# Antibody variants against an Anaerostipes SCP2 domain protein

The target is an SCP2 domain-containing protein from Anaerostipes, possibly a single domain of it. The site combines a helical stretch near the N-terminus with the last helix and tail of the chain.

Target sequence: MTEKEQKFIDRIRLAVQLANEDEEGKKLADRLLDGKIIVRITDGITMNILIKDHQLQFVDSSDHPRAVYEYGNIDSALKLLDKKLSTYSATVHKQLKLMGLSTLNDAFDKILNLAYEHANGLR

Starting antibody Fv: VH: QVQLVQSGAEVKKPGSSVKVSCKASGGSFSISRMHWVRQAPGQGLEYLGYIYPYLGYTNYNEKFKGRVTITADKSTSTAYMELSSLRSEDTAVYYCARLGPRSPDFRLDYWGQGTMVTVSS VL: DVVMTQSPLSLPVTLGQPASISCRSSQSLVRSDGNTLLYWFQQRPGQSPRRLIYKVSNRDSGVPDRFSGSGSGTDFTLKISRVEAEDVGVYYCMQSVQLPLTFGQGTKLEIK

Modelled complex:
Amino acid sequence: MTEKEQKFIDRIRLAVQLANEDEEGKKLADRLLDGKIIVRITDGITMNILIKDHQLQFVDSSDHPRAVYEYGNIDSALKLLDKKLSTYSATVHKQLKLMGLSTLNDAFDKILNLAYEHANGLR
Amino acid sequence: QVQLVQSGAEVKKPGSSVKVSCKASGGSFSISRMHWVRQAPGQGLEYLGYIYPYLGYTNYNEKFKGRVTITADKSTSTAYMELSSLRSEDTAVYYCARLGPRSPDFRLDYWGQGTMVTVSS
Amino acid sequence: DVVMTQSPLSLPVTLGQPASISCRSSQSLVRSDGNTLLYWFQQRPGQSPRRLIYKVSNRDSGVPDRFSGSGSGTDFTLKISRVEAEDVGVYYCMQSVQLPLTFGQGTKLEIK
């Protein structure tokens, strides 16, 4: 496990923690539909997040996702998480693939932004 | 309701160290920054630094560089502030606080009761 | 460091009359997202500080509406429309636009 990979995992874990426990994060989670989101790096780390009744938990199964956040590599993933690379630019250059329900992806992206703000002292 | 309960008053000699604890009950300890602020007798408020327990991130006021260490124990929901190489001018009440500068900020501000640290020969 | 300067430092006020406290910062408190990160705290005698106002003008829960905050950029004001006995204490402004967090010197409000 590299330092960069651990940073990625910690950030996704923080996003889930915020959605479940932070007052602002819980309001964002209220917009999430039930289902599974896969957050992964191509040929690398996979993190499966089950959403039920606006609560999020990590699960082992990648089956039947309603949304997928797929990063092309670890460097692009960290840049996106730290707002050093725009979603538009990353999509155009095949560094990010968003698949499945767009409303679920959009709602989850707001939770990722909250995690960015927490990690960078803006919260 | 968040409550912050600090350890008791301490009397210290110059050159020693003090470690003040701050136990949080209620709320989300790990995802909230714990700030430390002190107040010398009859003086204003002075910022020491913070910890973000979930990530272990700290930031220290450079005025105290090398003398202050802030830590957290997530399993006990307790933050600690240690000040070393104590001087008489470090005599103050030390507070832990959850000060929230966040946009759209509806969180209540919570302060510990304060810990008097007296540094005397 | 952002220097926060309060005036007056001592404010004797007749009960029931208005009070006004000024706070100036050495640089703009407007963050890139448009928020102005200026806060007011009250410290009653023998107590820990309590936040009254966040982001210039927003009252915290349980803060009486006789307290109001205003200002922009580098100049800010806390007003108490009718001072009551329970308002005795020291008032601090604080900025959080950059670290370290910095406070004004404090304004001691007393009933004369």
């Amino acid at each position: 496990m590299t330092e960069k990979e651990q940073k990625f995992i910690d950030r996704i874990r923080l996003a889930v923690q915020l959605a479940n426990e932070d007052e602002e994060g819980k309001k964002l989670a209220d917009r999430l539909l039930d289902g599974k989101i896969i957050v992964r790096i191509t040929d690398g780390i996979t993190m499966n997040i089950l959403i039920k009744d606006h609560q999020l938990q990590f699960v082992d199964s990648s089956d039947h996702p309603r949304a997928v956040y797929e990063y092309g590599n670890i460097d692009s993933a960290l840049k996106l998480l730290d707002k050093k690379l725009s979603t538009y630019s990353a999509t155009v250059h095949k560094q990010l693939k968003l698949m499945g329900l767009s409303t679920l992806n959009d709602a989850f992206d707001k939770i990722l932004n909250l995690a960015y703000e927490h990690a960078n002292g803006l919260r | 309701q968040v409550q912050l309960v600090q350890s008791g008053a301490e009397v210290k000699k110059p050159g020693s160290s003090v470690k003040v604890s701050c136990k949080a009950s209620g709320g989300s300890f790990s995802i909230s920054r714990m700030h430390w602020v002190r107040q010398a007798p009859g003086q204003g408020l002075e910022y020491l630094g913070y910890i973000y327990p979930y990530l272990g991130y700290t930031n220290y006021n450079e005025k105290f560089k090398g003398r202050v260490t802030i830590t957290a124990d997530k399993s006990t929901s307790t933050a600690y502030m240690e000040l070393s190489s104590l001087r008489s001018e470090d005599t103050a009440v030390y507070y832990c606080a959850r000060l929230g500068p966040r946009s759209p900020d509806f969180r209540l501000d919570y302060w510990g009761q304060g810990t008097m640290v007296t540094v005397s020969s | 460091d952002v220097v926060m300067t309060q005036s007056p430092l001592s404010l004797p006020v007749t009960l029931g009359q208005p009070a006004s406290i000024s706070c100036r910062s050495s640089q703009s408190l407007v963050r890139s997202d448009g928020n102005t990160l200026l806060y007011w705290f009250q410290q009653r005698p023998g107590q820990s500080p309590r936040r009254l106002i966040y982001k210039v003008s927003n009252r915290d829960s349980g803060v009486p509406d006789r307290f109001s905050g205003s200002g922009s950029g580098t100049d800010f004001t806390l007003k108490i429309s009718r001072v009551e006995a329970e308002d005795v204490g020291v008032y601090y402004c604080m900025q959080s636009v950059q670290l370290p967090l910095t406070f004004g010197q404090g304004t001691k409000l007393e009933i004369k």

All structures and changes in binding are computed predictions, and none was checked by experiment. H: and L: mark the antibody's heavy and light chains, unprefixed residues belong to the target, and numbering runs sequentially along each chain. Each variant is compared with its parent, the best design so far.

## CDR-H1 and CDR-H2

Problem: What does H:Arg33→His do in CDR-H1?

Solution: Predicted affinity is far lower. Arginine hydrogen-bonds to the target backbone at His118 and Arg123, whereas the variant has no reliable placement. Histidine may be too short to reach those groups.

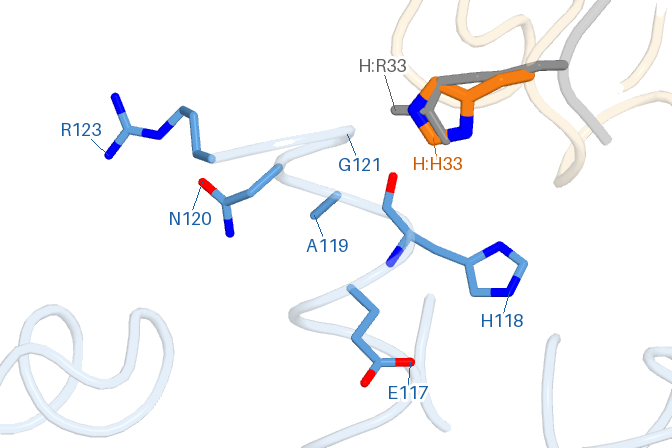
H:Arg33→His near target His118 and Arg123, with the old side chain gray, the new one orange and target residues blue. In every panel, a dashed line is a polar contact in that particular model; only those that persist from model to model count as bonds in the text.

Problem: How does H:Tyr54→Gln fare in CDR-H2?

Solution: The variant is predicted to bind much more weakly. Tyrosine lies against Arg13, Leu14 and Gln17 and hydrogen-bonds to the Arg13 backbone. Glutamine's contacts are uncertain, but a flexible polar amide may sit poorly beside Leu14.

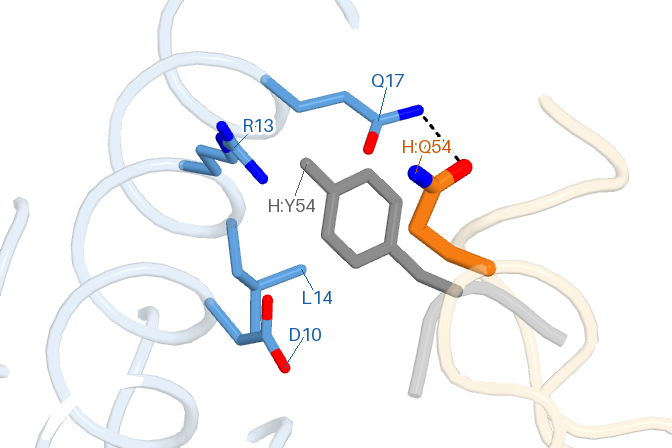
H:Tyr54→Gln near target Arg13, Leu14 and Gln17.

Problem: What follows from H:Arg33→Tyr?

Solution: The swap is predicted to impair binding severely, and no convincing complex emerges. Tyrosine can donate a hydrogen bond, but its rigid ring probably cannot reproduce arginine's reach to the His118 and Arg123 backbone.

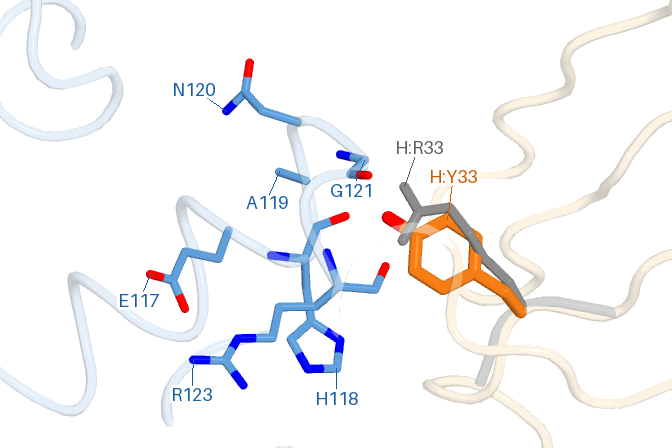
H:Arg33→Tyr overlaid on the parent's pose, near target His118 and Arg123.

Problem: How does H:Arg33→Ser compare with the parent?

Solution: It is far inferior by the score, with its position unresolved. Serine is presumably too small to replace arginine's backbone bonds, which suggests that polarity alone is insufficient here.

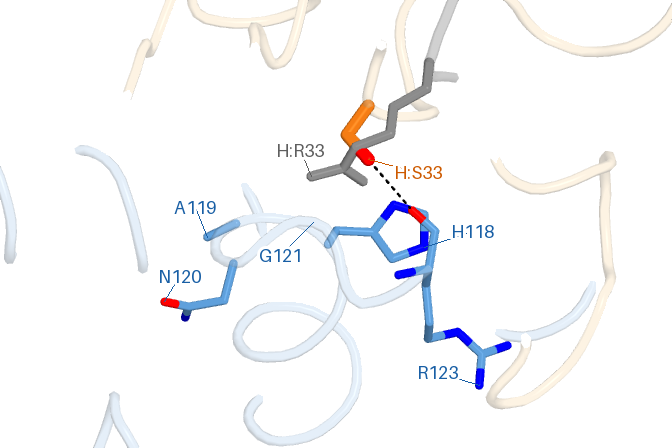
H:Arg33→Ser near target His118, Gly121 and Arg123.

Problem: What is the effect of H:Ile31→Lys in CDR-H1?

Solution: This variant is much less likely to bind, by the model. Isoleucine nestles against Gln17, Leu18, Glu21 and Asp22, while the lysine variant cannot be placed dependably. Despite the nearby acids, burying a charge against Leu18 may be costly.

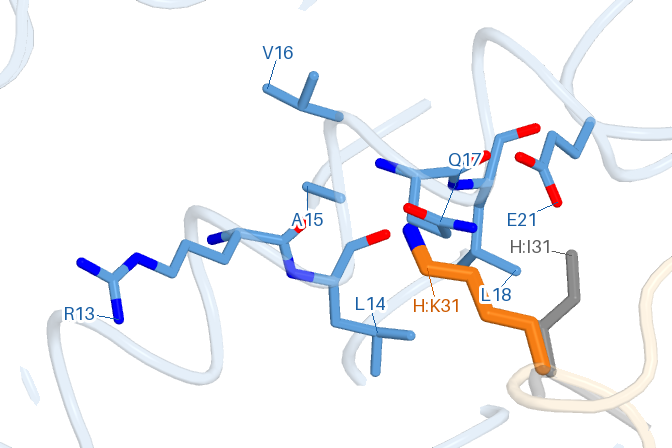
H:Ile31→Lys overlaid on the parent's pose, near target Gln17, Leu18 and Glu21.

## Across the heavy-chain loops

Problem: In CDR-H3, what does H:Ser103→Asp do?

Solution: Predicted affinity falls sharply. Serine has no lasting target contact and the variant's binding geometry is unclear, so contacts do not explain the loss.

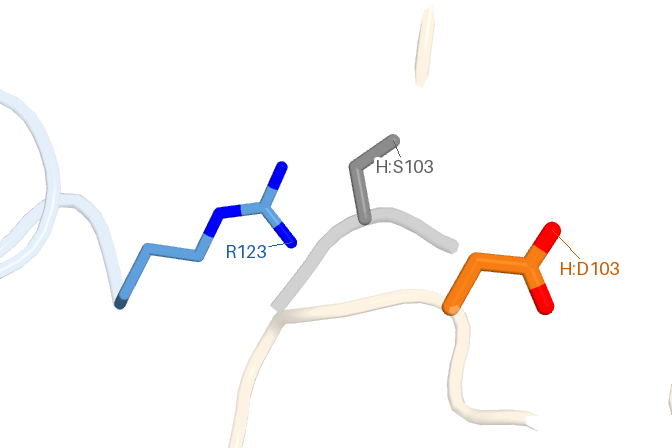
H:Ser103→Asp overlaid on the parent's pose, near target Arg123.

Problem: What happens with H:Tyr52→Lys in CDR-H2?

Solution: Binding is predicted to be far weaker. Tyrosine rests on Leu14 and His118 and hydrogen-bonds to the latter, bridging both parts of the site. Lysine yields no trustworthy arrangement, perhaps because it replaces a flat packing surface with a flexible, charged chain.

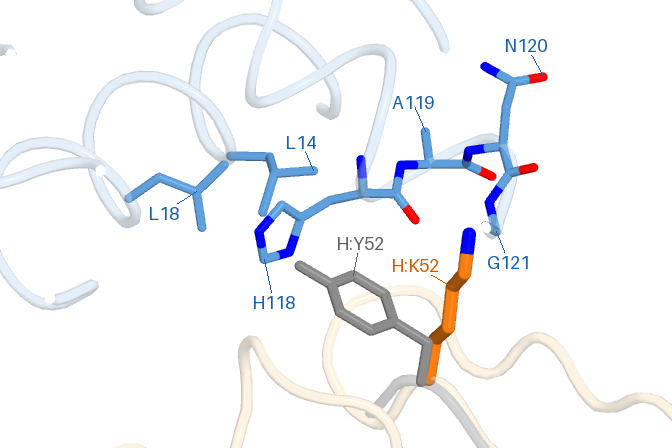
H:Tyr52→Lys overlaid on the parent's pose, near target Leu14 and His118.

Problem: How does H:Tyr54→Ala fare?

Solution: It is predicted to bind more tightly and becomes the parent. Alanine gives up tyrosine's Arg13 contacts and only grazes Leu14 and Gln17, while H:Ser30 gains a hydrogen bond to Gln17. A small side chain may let the loops settle against the helix in a way that neither tyrosine nor glutamine allows.

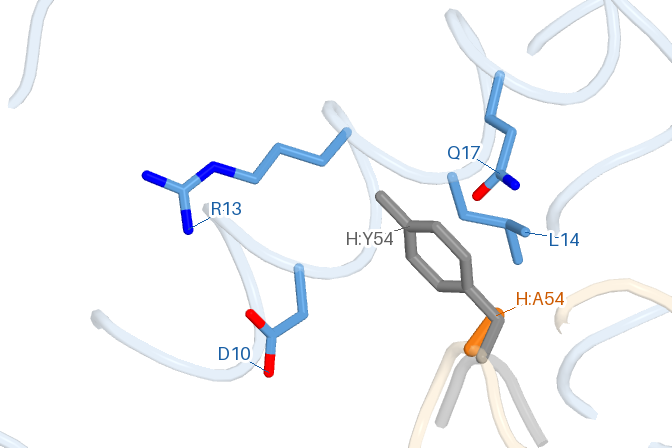
H:Tyr54→Ala near target Arg13, Leu14 and Gln17.

Problem: What does H:Ser28→Asp do in CDR-H1?

Solution: The variant is far inferior to its parent by the score. Serine lightly brushes Glu21. The new complex is uncertain, but aspartate could be repelled by that acidic side chain.

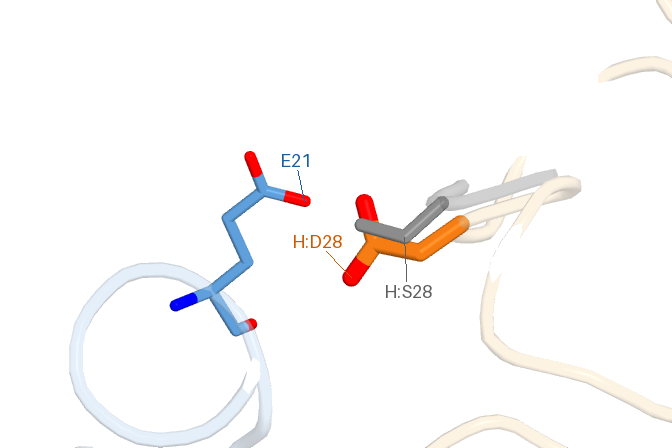
H:Ser28→Asp near target Glu21.

Problem: What comes of H:Ile31→Tyr?

Solution: Predicted affinity is much lower, and the antibody finds no well-defined fit. The large ring may overfill the space that isoleucine occupies beside Gln17, Leu18, Glu21 and Asp22.

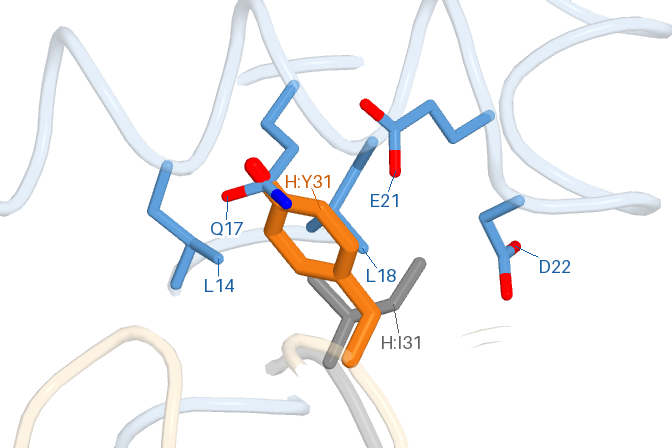
H:Ile31→Tyr overlaid on the parent's pose, near target Gln17, Leu18 and Asp22.

Problem: How does H:Tyr52→Asn compare?

Solution: By the model, binding becomes far less likely, and the new contacts cannot be assigned. Asparagine can form hydrogen bonds, but it probably lacks the length and surface to span Leu14 and His118 as tyrosine does.

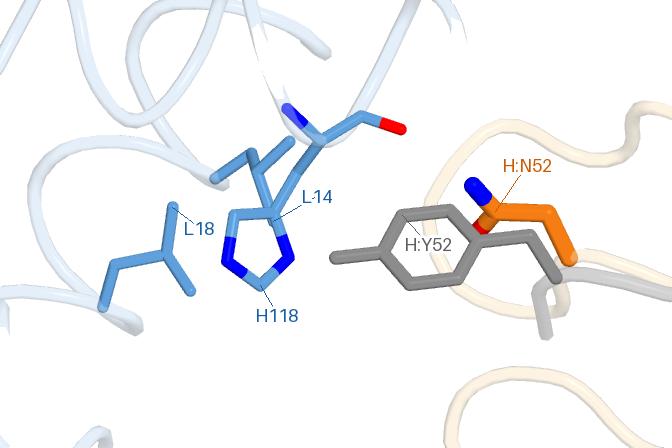
H:Tyr52→Asn overlaid on the parent's pose, near target Leu14, Leu18 and His118.

Problem: What is the effect of H:Tyr57→Phe in CDR-H2?

Solution: The swap is predicted to impair binding greatly, leaving no credible bound arrangement. Tyrosine leans on Ala119, and phenylalanine lacks only its hydroxyl. That group shows no hydrogen bond to the target, so the contacts leave this result unexplained.

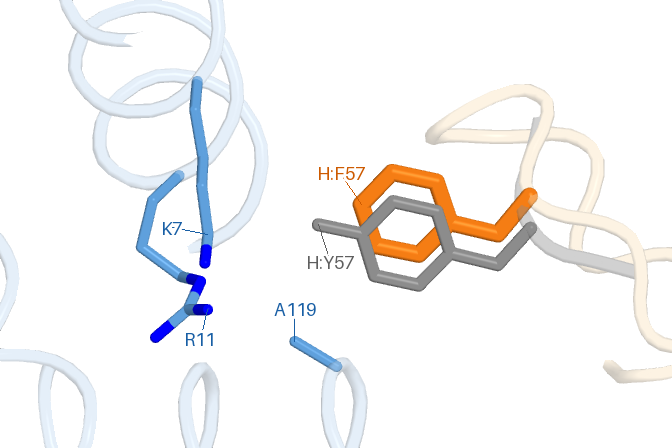
H:Tyr57→Phe near target Lys7, Arg11 and Ala119.

Problem: In CDR-H3, what follows from H:Pro104→Lys?

Solution: Predicted affinity is higher, and the swap is carried forward alongside H:Ala54. Neither proline nor lysine touches the target consistently, so contacts offer no explanation. An indirect effect of loop flexibility or charge is possible.

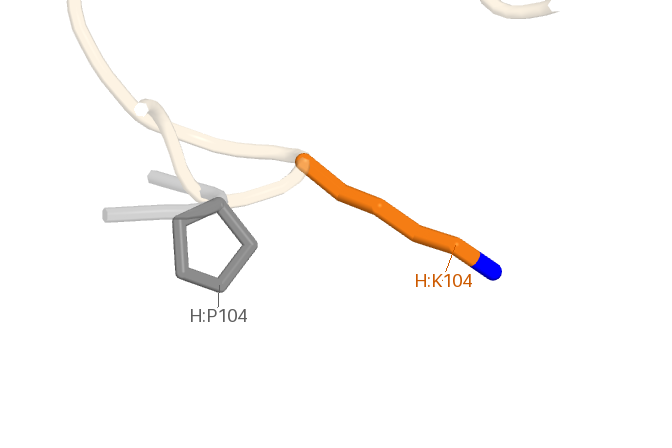
H:Pro104→Lys with the old binder overlaid on the new pose and no target residue near enough to draw.

## The surface around Leu14 and Leu18

Problem: What does H:Leu55→Asp do in CDR-H2?

Solution: The variant is predicted to bind far more weakly. In the parent, leucine packs against Asp10, Leu14 and Ala119. Aspartate gives no dependable pose, plausibly because it removes nonpolar packing and brings a like charge toward Asp10.

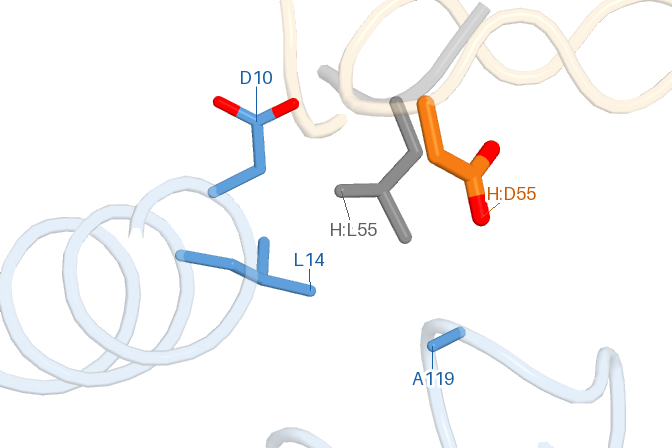
H:Leu55→Asp near target Asp10, Leu14 and Ala119.

Problem: How does H:Ile31→Glu fare?

Solution: By the score it is greatly inferior, and its placement is doubtful. Glutamate probably loses isoleucine's hydrophobic fit on Leu18 while repelling Glu21 and Asp22. Together with the lysine and tyrosine variants, this points to a preference for a compact nonpolar side chain.

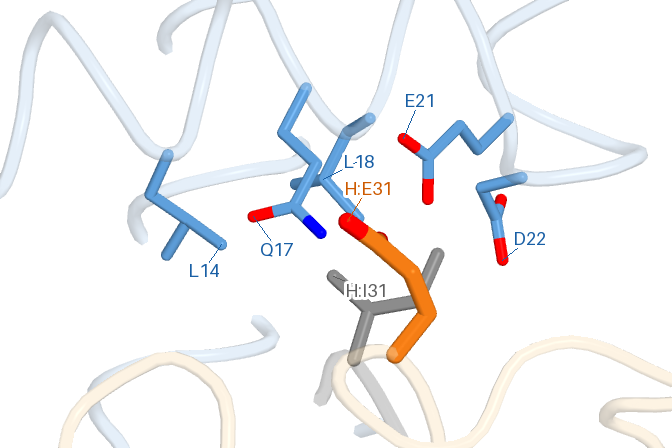
H:Ile31→Glu overlaid on the parent's pose, near target Leu18, Glu21 and Asp22.

Problem: What happens with H:Tyr52→Gln?

Solution: Predicted affinity drops steeply, with no clear binding mode. Glutamine reaches farther than asparagine, but like asparagine and lysine it has no ring, which suggests that aromatic packing on Leu14 and His118 matters.

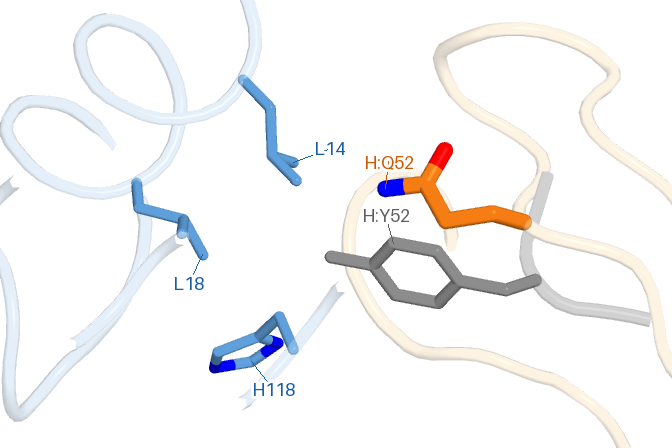
H:Tyr52→Gln near target Leu14, Leu18 and His118.

## The whole interface

The best design carries H:Tyr54→Ala and H:Pro104→Lys. Its predicted affinity is far higher than that of the start, and its interface is modelled with moderate confidence.

Final sequence: VH: QVQLVQSGAEVKKPGSSVKVSCKASGGSFSISRMHWVRQAPGQGLEYLGYIYPALGYTNYNEKFKGRVTITADKSTSTAYMELSSLRSEDTAVYYCARLGPRSKDFRLDYWGQGTMVTVSS VL: DVVMTQSPLSLPVTLGQPASISCRSSQSLVRSDGNTLLYWFQQRPGQSPRRLIYKVSNRDSGVPDRFSGSGSGTDFTLKISRVEAEDVGVYYCMQSVQLPLTFGQGTKLEIK

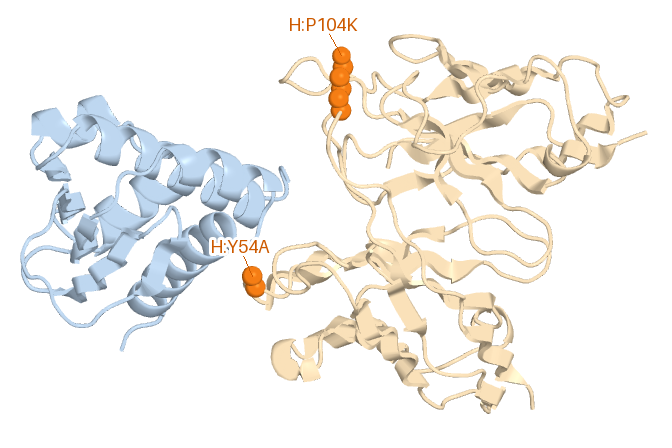
The final complex, with the target pale blue, the binder pale orange and the side chains from H:Tyr54→Ala and H:Pro104→Lys as orange spheres.

The predictions favor an interface carried by CDR-H1 and CDR-H2. Aliphatic side chains suit H:Ile31, against target Leu18, and H:Leu55, against Leu14 and Ala119. Tyrosine is preferred at H:Tyr52, between Leu14 and His118, and at H:Tyr57, on Ala119. The long hydrogen-bond donor H:Arg33 reaches the backbone of His118 and Arg123, while the small polar H:Ser28 and H:Ser30 bond to Glu21 and Gln17, respectively. The small H:Ala54 is favored beside the helix, as is H:Lys104 away from direct contact.

The predictions disfavor acidic replacements for H:Ser28, H:Ile31, H:Leu55 or H:Ser103, and lysine or a bulky ring in place of H:Ile31. They also argue against glutamine in place of H:Ala54, replacing H:Arg33, and removing either the ring of H:Tyr52 or the hydroxyl of H:Tyr57.